# Stepwise mutation of a minibinder against a PepSY domain-containing protein

The starting design was a helical minibinder of 89 residues, modelled with its third and fourth helices against a PepSY domain-containing protein from Rhodobacterales. All structures and outcomes here came from computational prediction, and none was measured in the laboratory.

Target sequence: MSSATLAAGCFAMIIEISSSGGFGGIPAAAMHKRIDVDQQAPSLRQEICEAFEPRDLRQLAARSGNSRGADLMVYRITVTDRQDGPHVYDIREDQLPAEILDLIDQM

Starting binder sequence: PSDLEVFKIMRKILEENEPPDEKVIRRLLSIADKVKDPDFRLFLKNILNIHLEVLKMGDKKEREKEKERIRRKLLRFLKYFIQQMEKAQ

Predicted complex (target, then binder):
């Protein structure tokens, strides 16, 4: 994809993030966020688009399918854009890069 | 104190102690007992007790890695629910 296509493909993107499992699986302690990428600050918007690239999320989800830790939290990331979606990625917490976790905290 | 106030106190202590030692973690456990919501109280006590177990790990490299992971997890929980409780005001 060209650089211009990547920039255009990020607009109108909705990211939904929820967590489950871990530490007794307490539902009240589960995180739930819905992020409209168009409403984020411009500098953060570009970081989000690069971090939540579908190919990368697909690879992280594939590695999470080999889970060994029953006590680990799973992040369900659902990405919807104008041209495609929703796509759901279940990613184990130990597979998420620190950069993505930091972005989730900022959003 | 409200659960919001308790969470803010816990967040501040954790931010000031990077990483927390056993004394700090036991202080956080005592503060967590003041949380009124039983689910939040249980979650916080569980993660803090695991934090104490991490301090006992024999391999220094693995211990330091796990200390940071669980500290960040606790901070993430506190920041998220502080935000949620502030929205509800």
């Amino acid at each position: 994809m060209s650089s211009a296509t990547l920039a255009a493909g990020c607009f109108a993107m909705i990211i939904e993030i929820s967590s489950s499992g871990g530490f007794g699986g307490i539902p009240a302690a589960a995180m739930h966020k819905r992020i409209d990428v168009d409403q984020q600050a411009p500098s953060l918007r570009q970081e989000i688009c690069e971090a939540f690239e579908p190919r990368d999320l697909r690879q992280l989800a594939a590695r999470s399918g080999n889970s060994r830790g029953a006590d680990l939290m799973v992040y369900r990331i659902t990405v919807t854009d104008r041209q495609d979606g929703p796509h759901v990625y279940d990613i184990r917490e130990d597979q998420l890069p620190a950069e993505i976790l930091d972005l989730i905290d900022q959003m | 104190p409200s659960d919001l106030e308790v969470f803010k106190i816990m967040r501040k202590i954790l931010e000031e102690n990077e990483p927390p030692d056993e004394k700090v973690i036991r202080r956080l456990l005592s503060i967590a007992d003041k949380v009124k919501d039983p689910d939040f109280r249980l979650f916080l006590k569980n993660i803090l007790n695991i934090h104490l177990e991490v301090l006992k790990m024999g391999d220094k490299k693995e211990r330091e890695k796990e200390k940071e992971r669980i500290r960040r997890k606790l901070l993430r929980f506190l920041k998220y629910f502080i935000q949620q409780m502030e929205k509800a005001q």

Helix 3 lay along a mostly nonpolar stretch of the target. Binder F43, I47 and I50 gathered around the target loop residue F23, while binder D39, L42 and F43 covered target I26. On helix 4, binder F77 and F81 met target A29, and binder Y80 lay against target M31, H32 and K33. The same helix made salt bridges, from binder R69 and K73 to target E93, from binder R72 to target D102, and from binder R76 to target D105.

Each step was made on, and compared with, the best design up to that point, called the baseline.

## Step 1: F77->W

F77->W left predicted affinity about the same. Binder F77, on helix 4, had rested against target A29. Tryptophan kept that contact and added a hydrogen bond to the A29 backbone, and binder N46 formed another to the backbone of target F23. The larger ring was evidently accommodated, but the new bonds brought no net benefit, and the starting design remained the baseline.

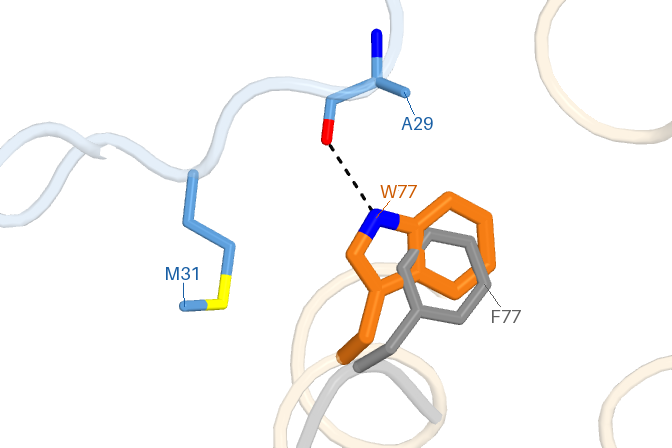
F77->W beside target A29 and M31, with the old side chain in gray, the new one in orange and target residues in blue. These views use one predicted model apiece and draw its polar contacts as dashes; some don't hold up in repeat predictions, and the text doesn't count them.

## Step 2: F81->L

With F81->L, predicted affinity decreased. Binder F81 had touched target A29 from one helical turn beyond position 77, and with leucine there the binder could not be placed reliably. Alanine offers only a methyl group, and a broad ring may have covered it and the nearby backbone better than a branched chain could. F81 was retained.

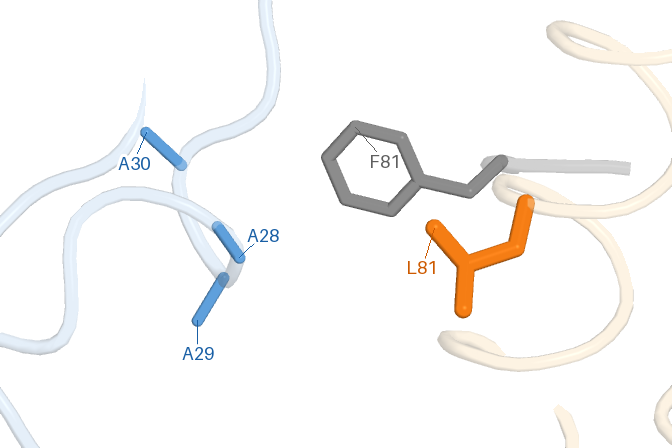
F81->L with target A28, A29 and A30.

## Step 3: I50->K + F77->I + Y80->I

The combination I50->K + F77->I + Y80->I gave a predicted loss and was dropped. In the baseline, binder I50 contacted target F23, binder F77 contacted target A29, and binder Y80 lay along target M31 to K33, hydrogen bonding to the H32 backbone. The variant had no well-defined binding mode. Removing the aromatic rings from helix 4 was a plausible cause, but the effects of the mutations could not be separated.

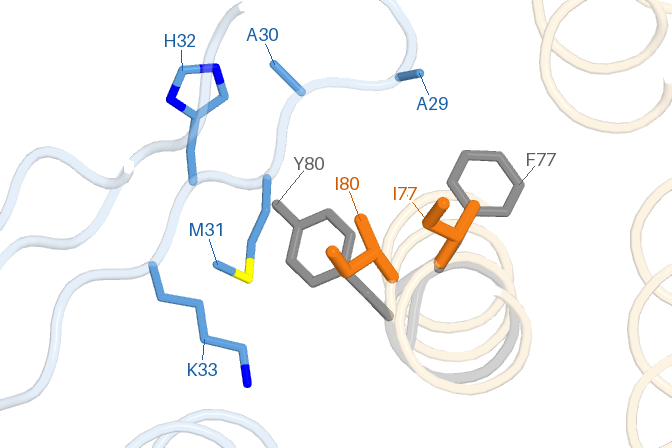
Y80->I and F77->I with target A29 to K33, the variant superimposed on the earlier design's pose.

## Step 4: F81->H

Predicted affinity was lower for F81->H, so the baseline stood. Histidine kept a flat ring at the position that had faced target A29, yet the modelled complex became uncertain. Because imidazole is smaller and more polar than a phenyl ring, the result suggested that ring shape alone was insufficient beside this nonpolar patch.

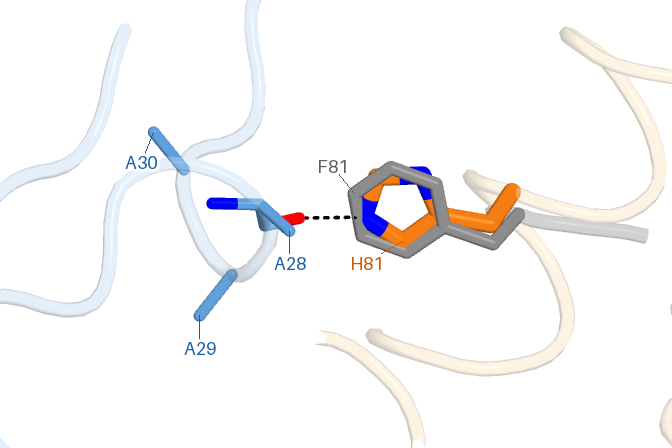
F81->H near target A28, A29 and A30.

## Step 5: F81->V

F81->V decreased predicted affinity and was not kept. The contact with target A29 gave way to an unresolved binding geometry. Valine is short, and its branching close to the backbone suits helices poorly. Taken with leucine and histidine, it implied that binder position 81 depended on the reach and nonpolar area of phenylalanine.

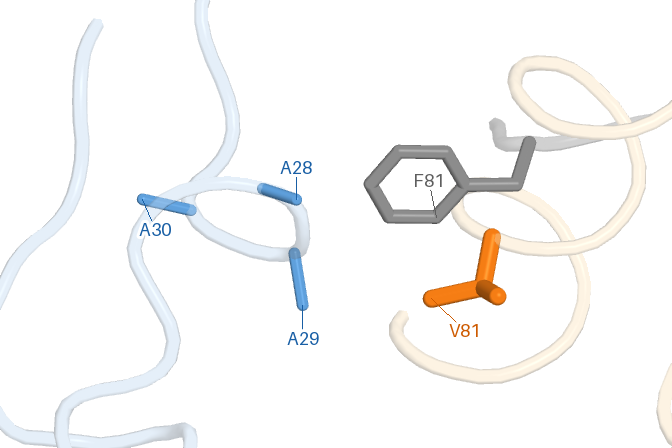
F81->V alongside target A28 to A30.

## Step 6: F40->M + R72->K + K73->R

A predicted loss followed F40->M + R72->K + K73->R. Binder F40, on helix 3, had only grazed target A28 and A29. Binder R72 had paired with target D102, and binder K73 had lain against target F23 while pairing with target E93. Although every charge was preserved, the variant found no dependable position on the target. Side-chain shape may therefore have mattered, though at which site was unclear. None of these mutations was carried forward.

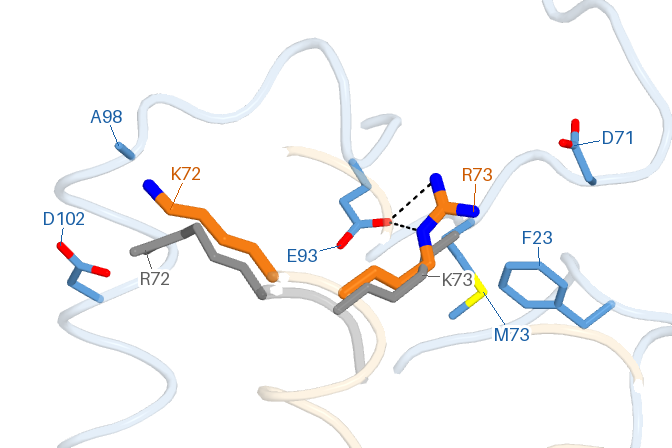
K73->R and R72->K with target F23, D71, M73, E93, A98 and D102.

## Step 7: R72->H

After R72->H, predicted affinity was lower, and arginine stayed. Binder R72 had reached from helix 4 to form a salt bridge with target D102, whereas the variant's placement was too uncertain to assign contacts. Histidine is shorter and mostly neutral, so it would be unlikely to keep that bridge, although this did not establish the cause of the loss.

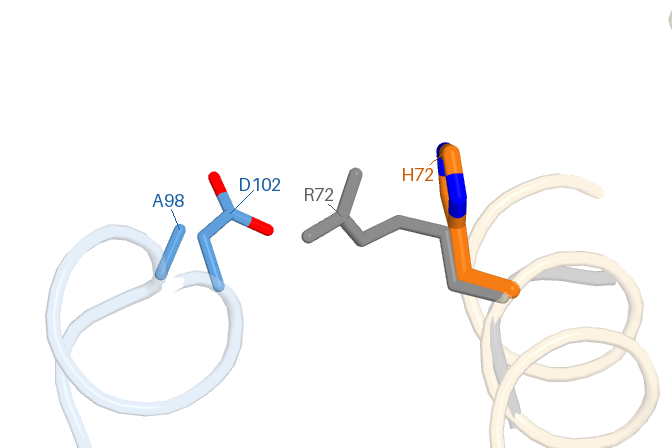
R72->H opposite target A98 and D102.

## Step 8: R72->E

R72->E produced no appreciable change in predicted affinity, and the baseline was kept. Glutamate gave up the salt bridge to target D102 and made no consistent target contact, while binder N46 gained a hydrogen bond to the backbone of target F23. Tolerance of a charge reversal suggested that the bridge was dispensable. The contacts did not explain why histidine had fared worse.

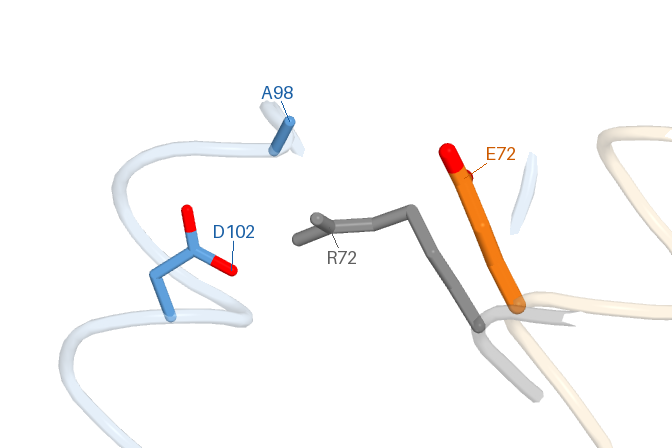
R72->E with target A98 and D102.

## Step 9: K73->D

K73->D gave a large predicted gain and became the baseline. Like the lysine, binder D73 touched target F23, but the salt bridge to target E93 was replaced by a close approach of like charges, which is normally unfavorable. Elsewhere, binder R69 settled against target E93 and hydrogen bonded to the backbone of target D71, and binder N46 bonded to the backbone of target F23.

The contacts of aspartate itself did not account for the gain. One inference was that a shorter side chain let binder R69 engage the target more fully. The N46 bond was unlikely to be the whole explanation, since it had appeared without benefit in steps 1 and 8.

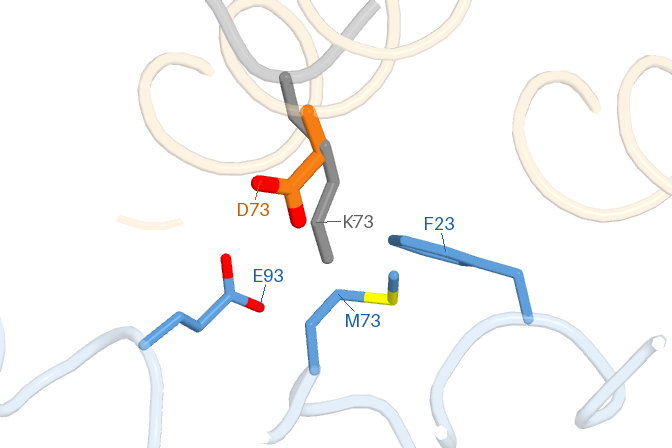
K73->D among target F23, M73 and E93.

## Step 10: I47->W

Predicted affinity decreased sharply when I47->W was added to the new baseline. Binder I47, on helix 3, had been among the side chains surrounding target F23, and with tryptophan no convincing complex emerged. The bulky indole probably competed for the space that the target's ring occupied. The mutation was discarded.

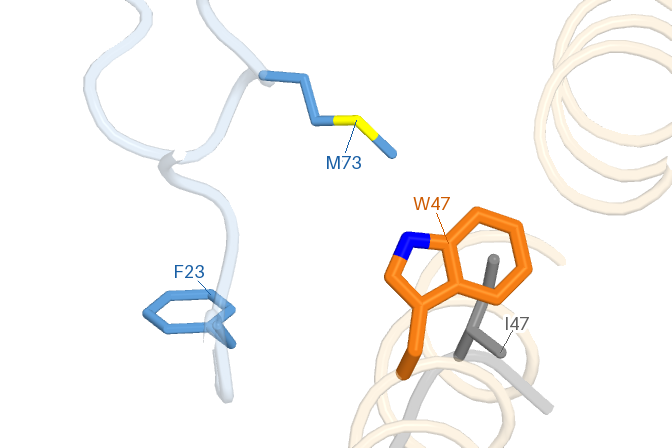
I47->W next to target F23 and M73.

## Step 11: D39->M

D39->M caused a large predicted loss and was set aside. Binder D39 had contacted target I26 and A28, but the methionine variant lacked a reliable orientation. Those nonpolar neighbors did not explain a preference for aspartate. D39 sat at the start of helix 3, however, where aspartate often caps the backbone, so its role may have been partly structural.

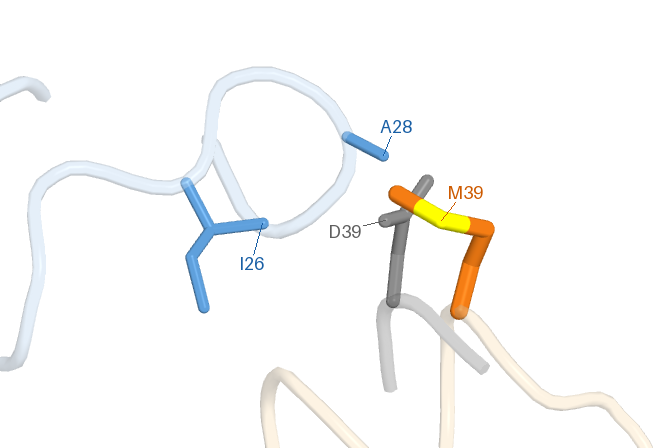
D39->M with target I26 and A28, the variant overlaid on the earlier design's pose.

## Step 12: R69->M

For R69->M, predicted affinity was much lower. Binder R69, on helix 4, had lain against target L72 and E93, forming a salt bridge with E93 and a hydrogen bond to the backbone of target D71. The variant could not be positioned with any certainty. Methionine resembles the aliphatic part of arginine but lacks its charged, hydrogen-donating tip, which this acidic patch appeared to need. R69 was retained.

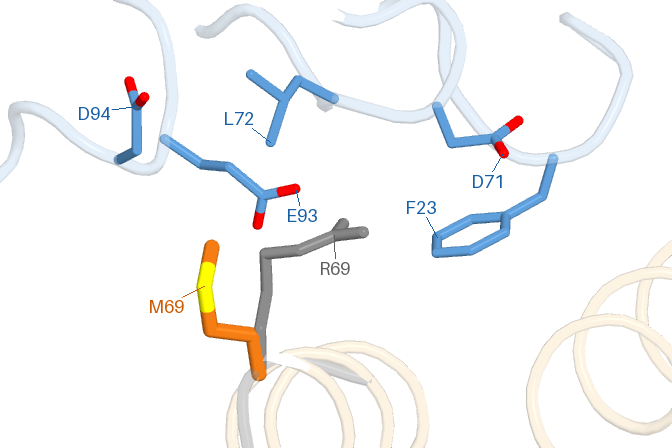
R69->M with target F23, D71, L72, E93 and D94, the variant placed in the earlier design's pose.

## Step 13: F77->Y

F77->Y decreased predicted affinity greatly, leaving the baseline unchanged. Binder F77 had contacted target A29, and adding a hydroxyl left the binding mode undefined. Size alone was a doubtful explanation, because tryptophan had been tolerated, albeit on the starting design. A polar group at the tip of the ring may instead have been buried without a partner.

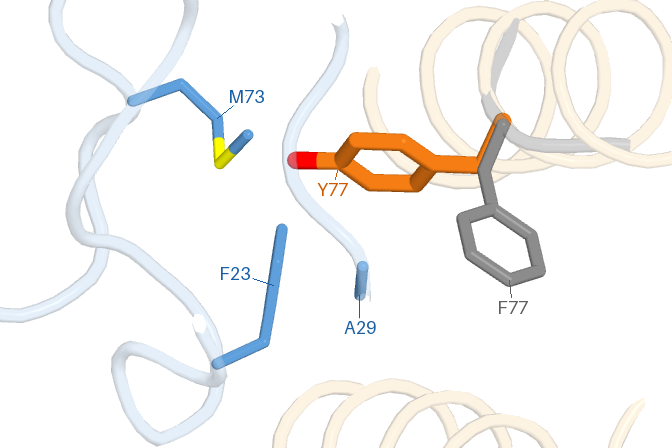
F77->Y with target F23, A29 and M73, the variant superimposed on the earlier design's pose.

## Step 14: I47->A

With I47->A, predicted affinity increased, and the mutation joined K73->D in the baseline. Alanine still touched target F23, although binder F43 lost its contact with target I26. No added contact explained the gain. Read alongside the tryptophan result, it suggested that target F23 fitted better against a small side chain here, and alanine's preference for helices may also have helped.

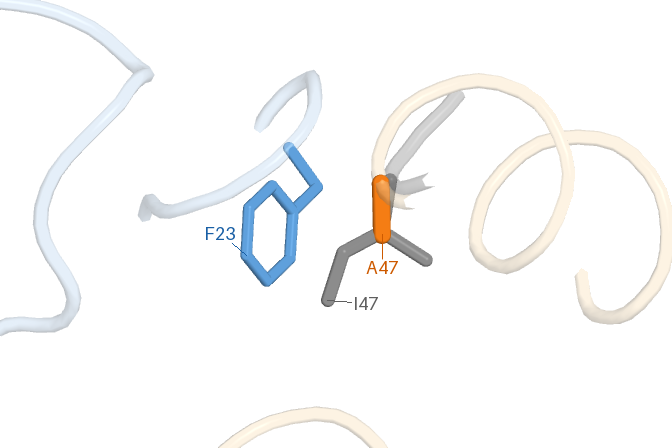
I47->A facing target F23.

## Step 15: L42->Y

L42->Y resulted in much lower predicted affinity and was not adopted. Binder L42, on helix 3, had leaned on target I26, and tyrosine did the same, so the contacts offered no clear cause. A rigid ring may have matched the branched isoleucine surface less well than leucine did.

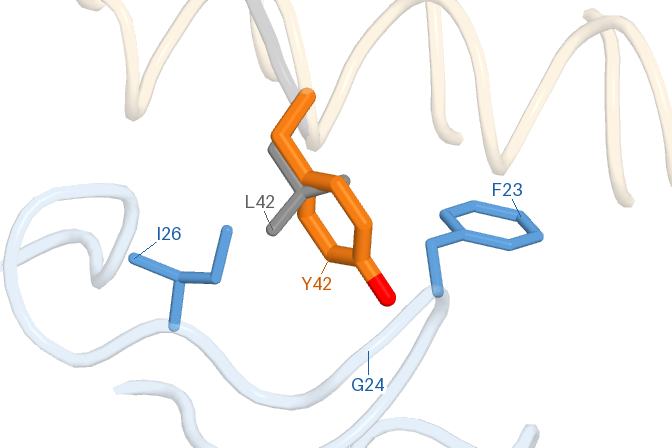
L42->Y near target F23, G24 and I26.

## Step 16: F43->W + D73->L + R76->Y

Together, F43->W + D73->L + R76->Y brought a large predicted loss. Binder F43 had contacted target F23 and A29, and binder D73 had touched target F23 close to target E93. Binder R76 had extended across target M31, L101 and D105, forming a salt bridge with the last. No trustworthy arrangement was obtained for the variant. Crowding around target F23 or removal of the bridge could have contributed, but neither was tested alone. The baseline stood.

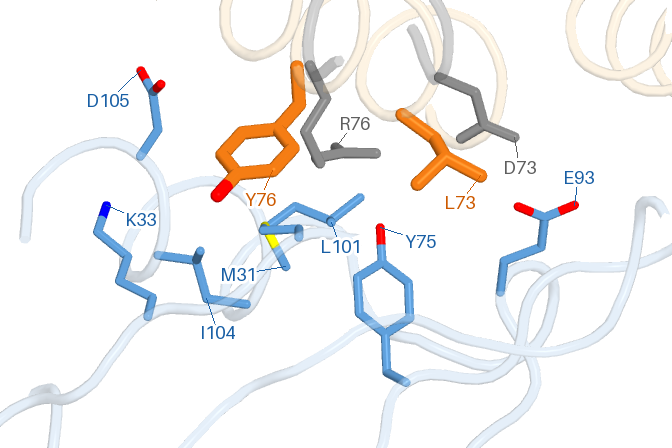
R76->Y and D73->L with target residues including M31, Y75, E93, L101 and D105.

## Step 17: L42->F

Predicted affinity decreased steeply with L42->F, and leucine was kept. Phenylalanine preserved the contact with target I26, while binder R76 lost its close packing against target D105. Since both aromatic replacements fared poorly, the bulk or shape of the ring was a likelier problem at binder position 42 than the tyrosine hydroxyl.

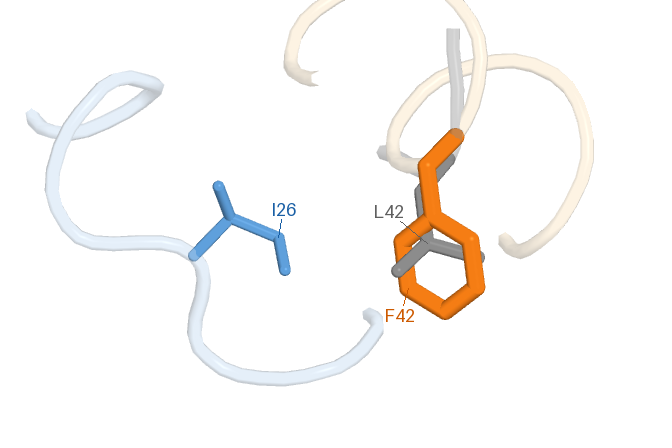
L42->F beside target I26.

## Step 18: A47->G + I50->K + D73->N

A47->G + I50->K + D73->N increased predicted affinity, and all were carried forward. Binder G47 only brushed target F23, and binder K50 contacted the acidic target D71, whereas isoleucine had met F23. Binder N73 stayed against target F23 and replaced the like-charge approach to target E93 with a hydrogen bond. Binder L74 also reached target F23, and binder F43 regained target I26.

Relief of repulsion, more room for the target's ring and a lysine beside an acidic residue were all plausible contributors, but none was isolated. I50->K had also been part of the loss in step 3, so its own effect remained unknown.

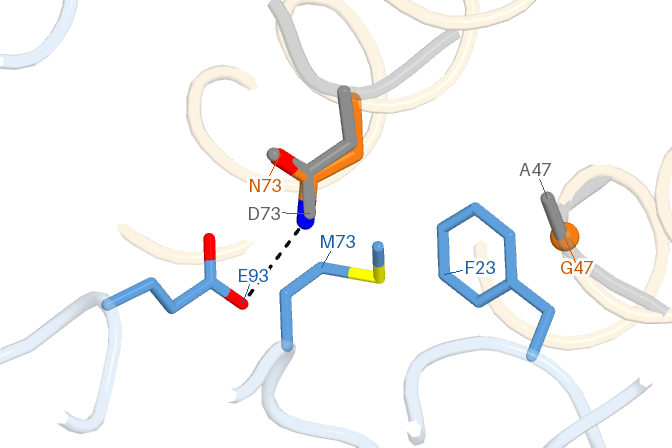
D73->N and A47->G with target F23, M73 and E93.

## The final design and the target's preferences

The best design overall came from step 18. It differed from the start by I47->G + I50->K + K73->N, with much higher predicted affinity and a confidently modelled interface.

Final binder sequence: PSDLEVFKIMRKILEENEPPDEKVIRRLLSIADKVKDPDFRLFLKNGLNKHLEVLKMGDKKEREKEKERIRRNLLRFLKYFIQQMEKAQ

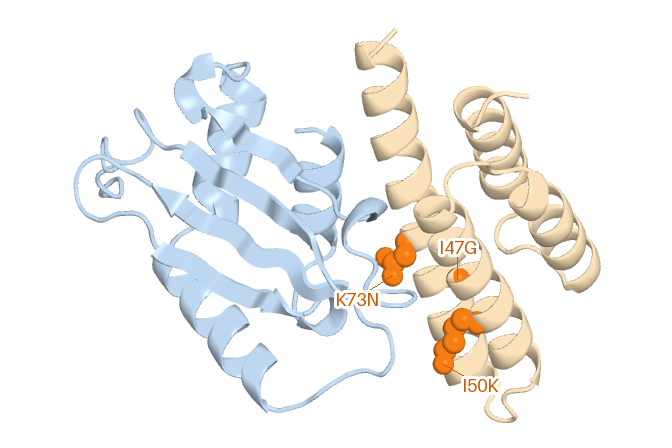
The whole final complex, with the target in pale blue, the binder in pale orange and the side chains that differ from the start as orange spheres.

The predictions favored a roomy, mostly nonpolar site for target F23, lined by binder F43, N46, I70, N73 and L74, with N46 hydrogen bonding to the target backbone. Small residues were preferred at binder position 47, and short polar ones at position 73, although glycine and asparagine were tested only in combination. Nearby, the favored arrangement kept binder D39 and L42 against target I26, phenylalanines at binder positions 77 and 81 over target A29, and binder Y80 along target M31 to K33.

Among the basic residues, the clearest support was for binder R69, facing target D71 and E93. Binder R76 kept its bridge to target D105 but was never varied alone, and the bridge from binder R72 appeared dispensable. The changes to avoid in the binder, according to the predictions, were bulk at position 47, aromatic rings at 42, tyrosine at 77, smaller side chains at 81, histidine at 72, and methionine in place of D39 or R69.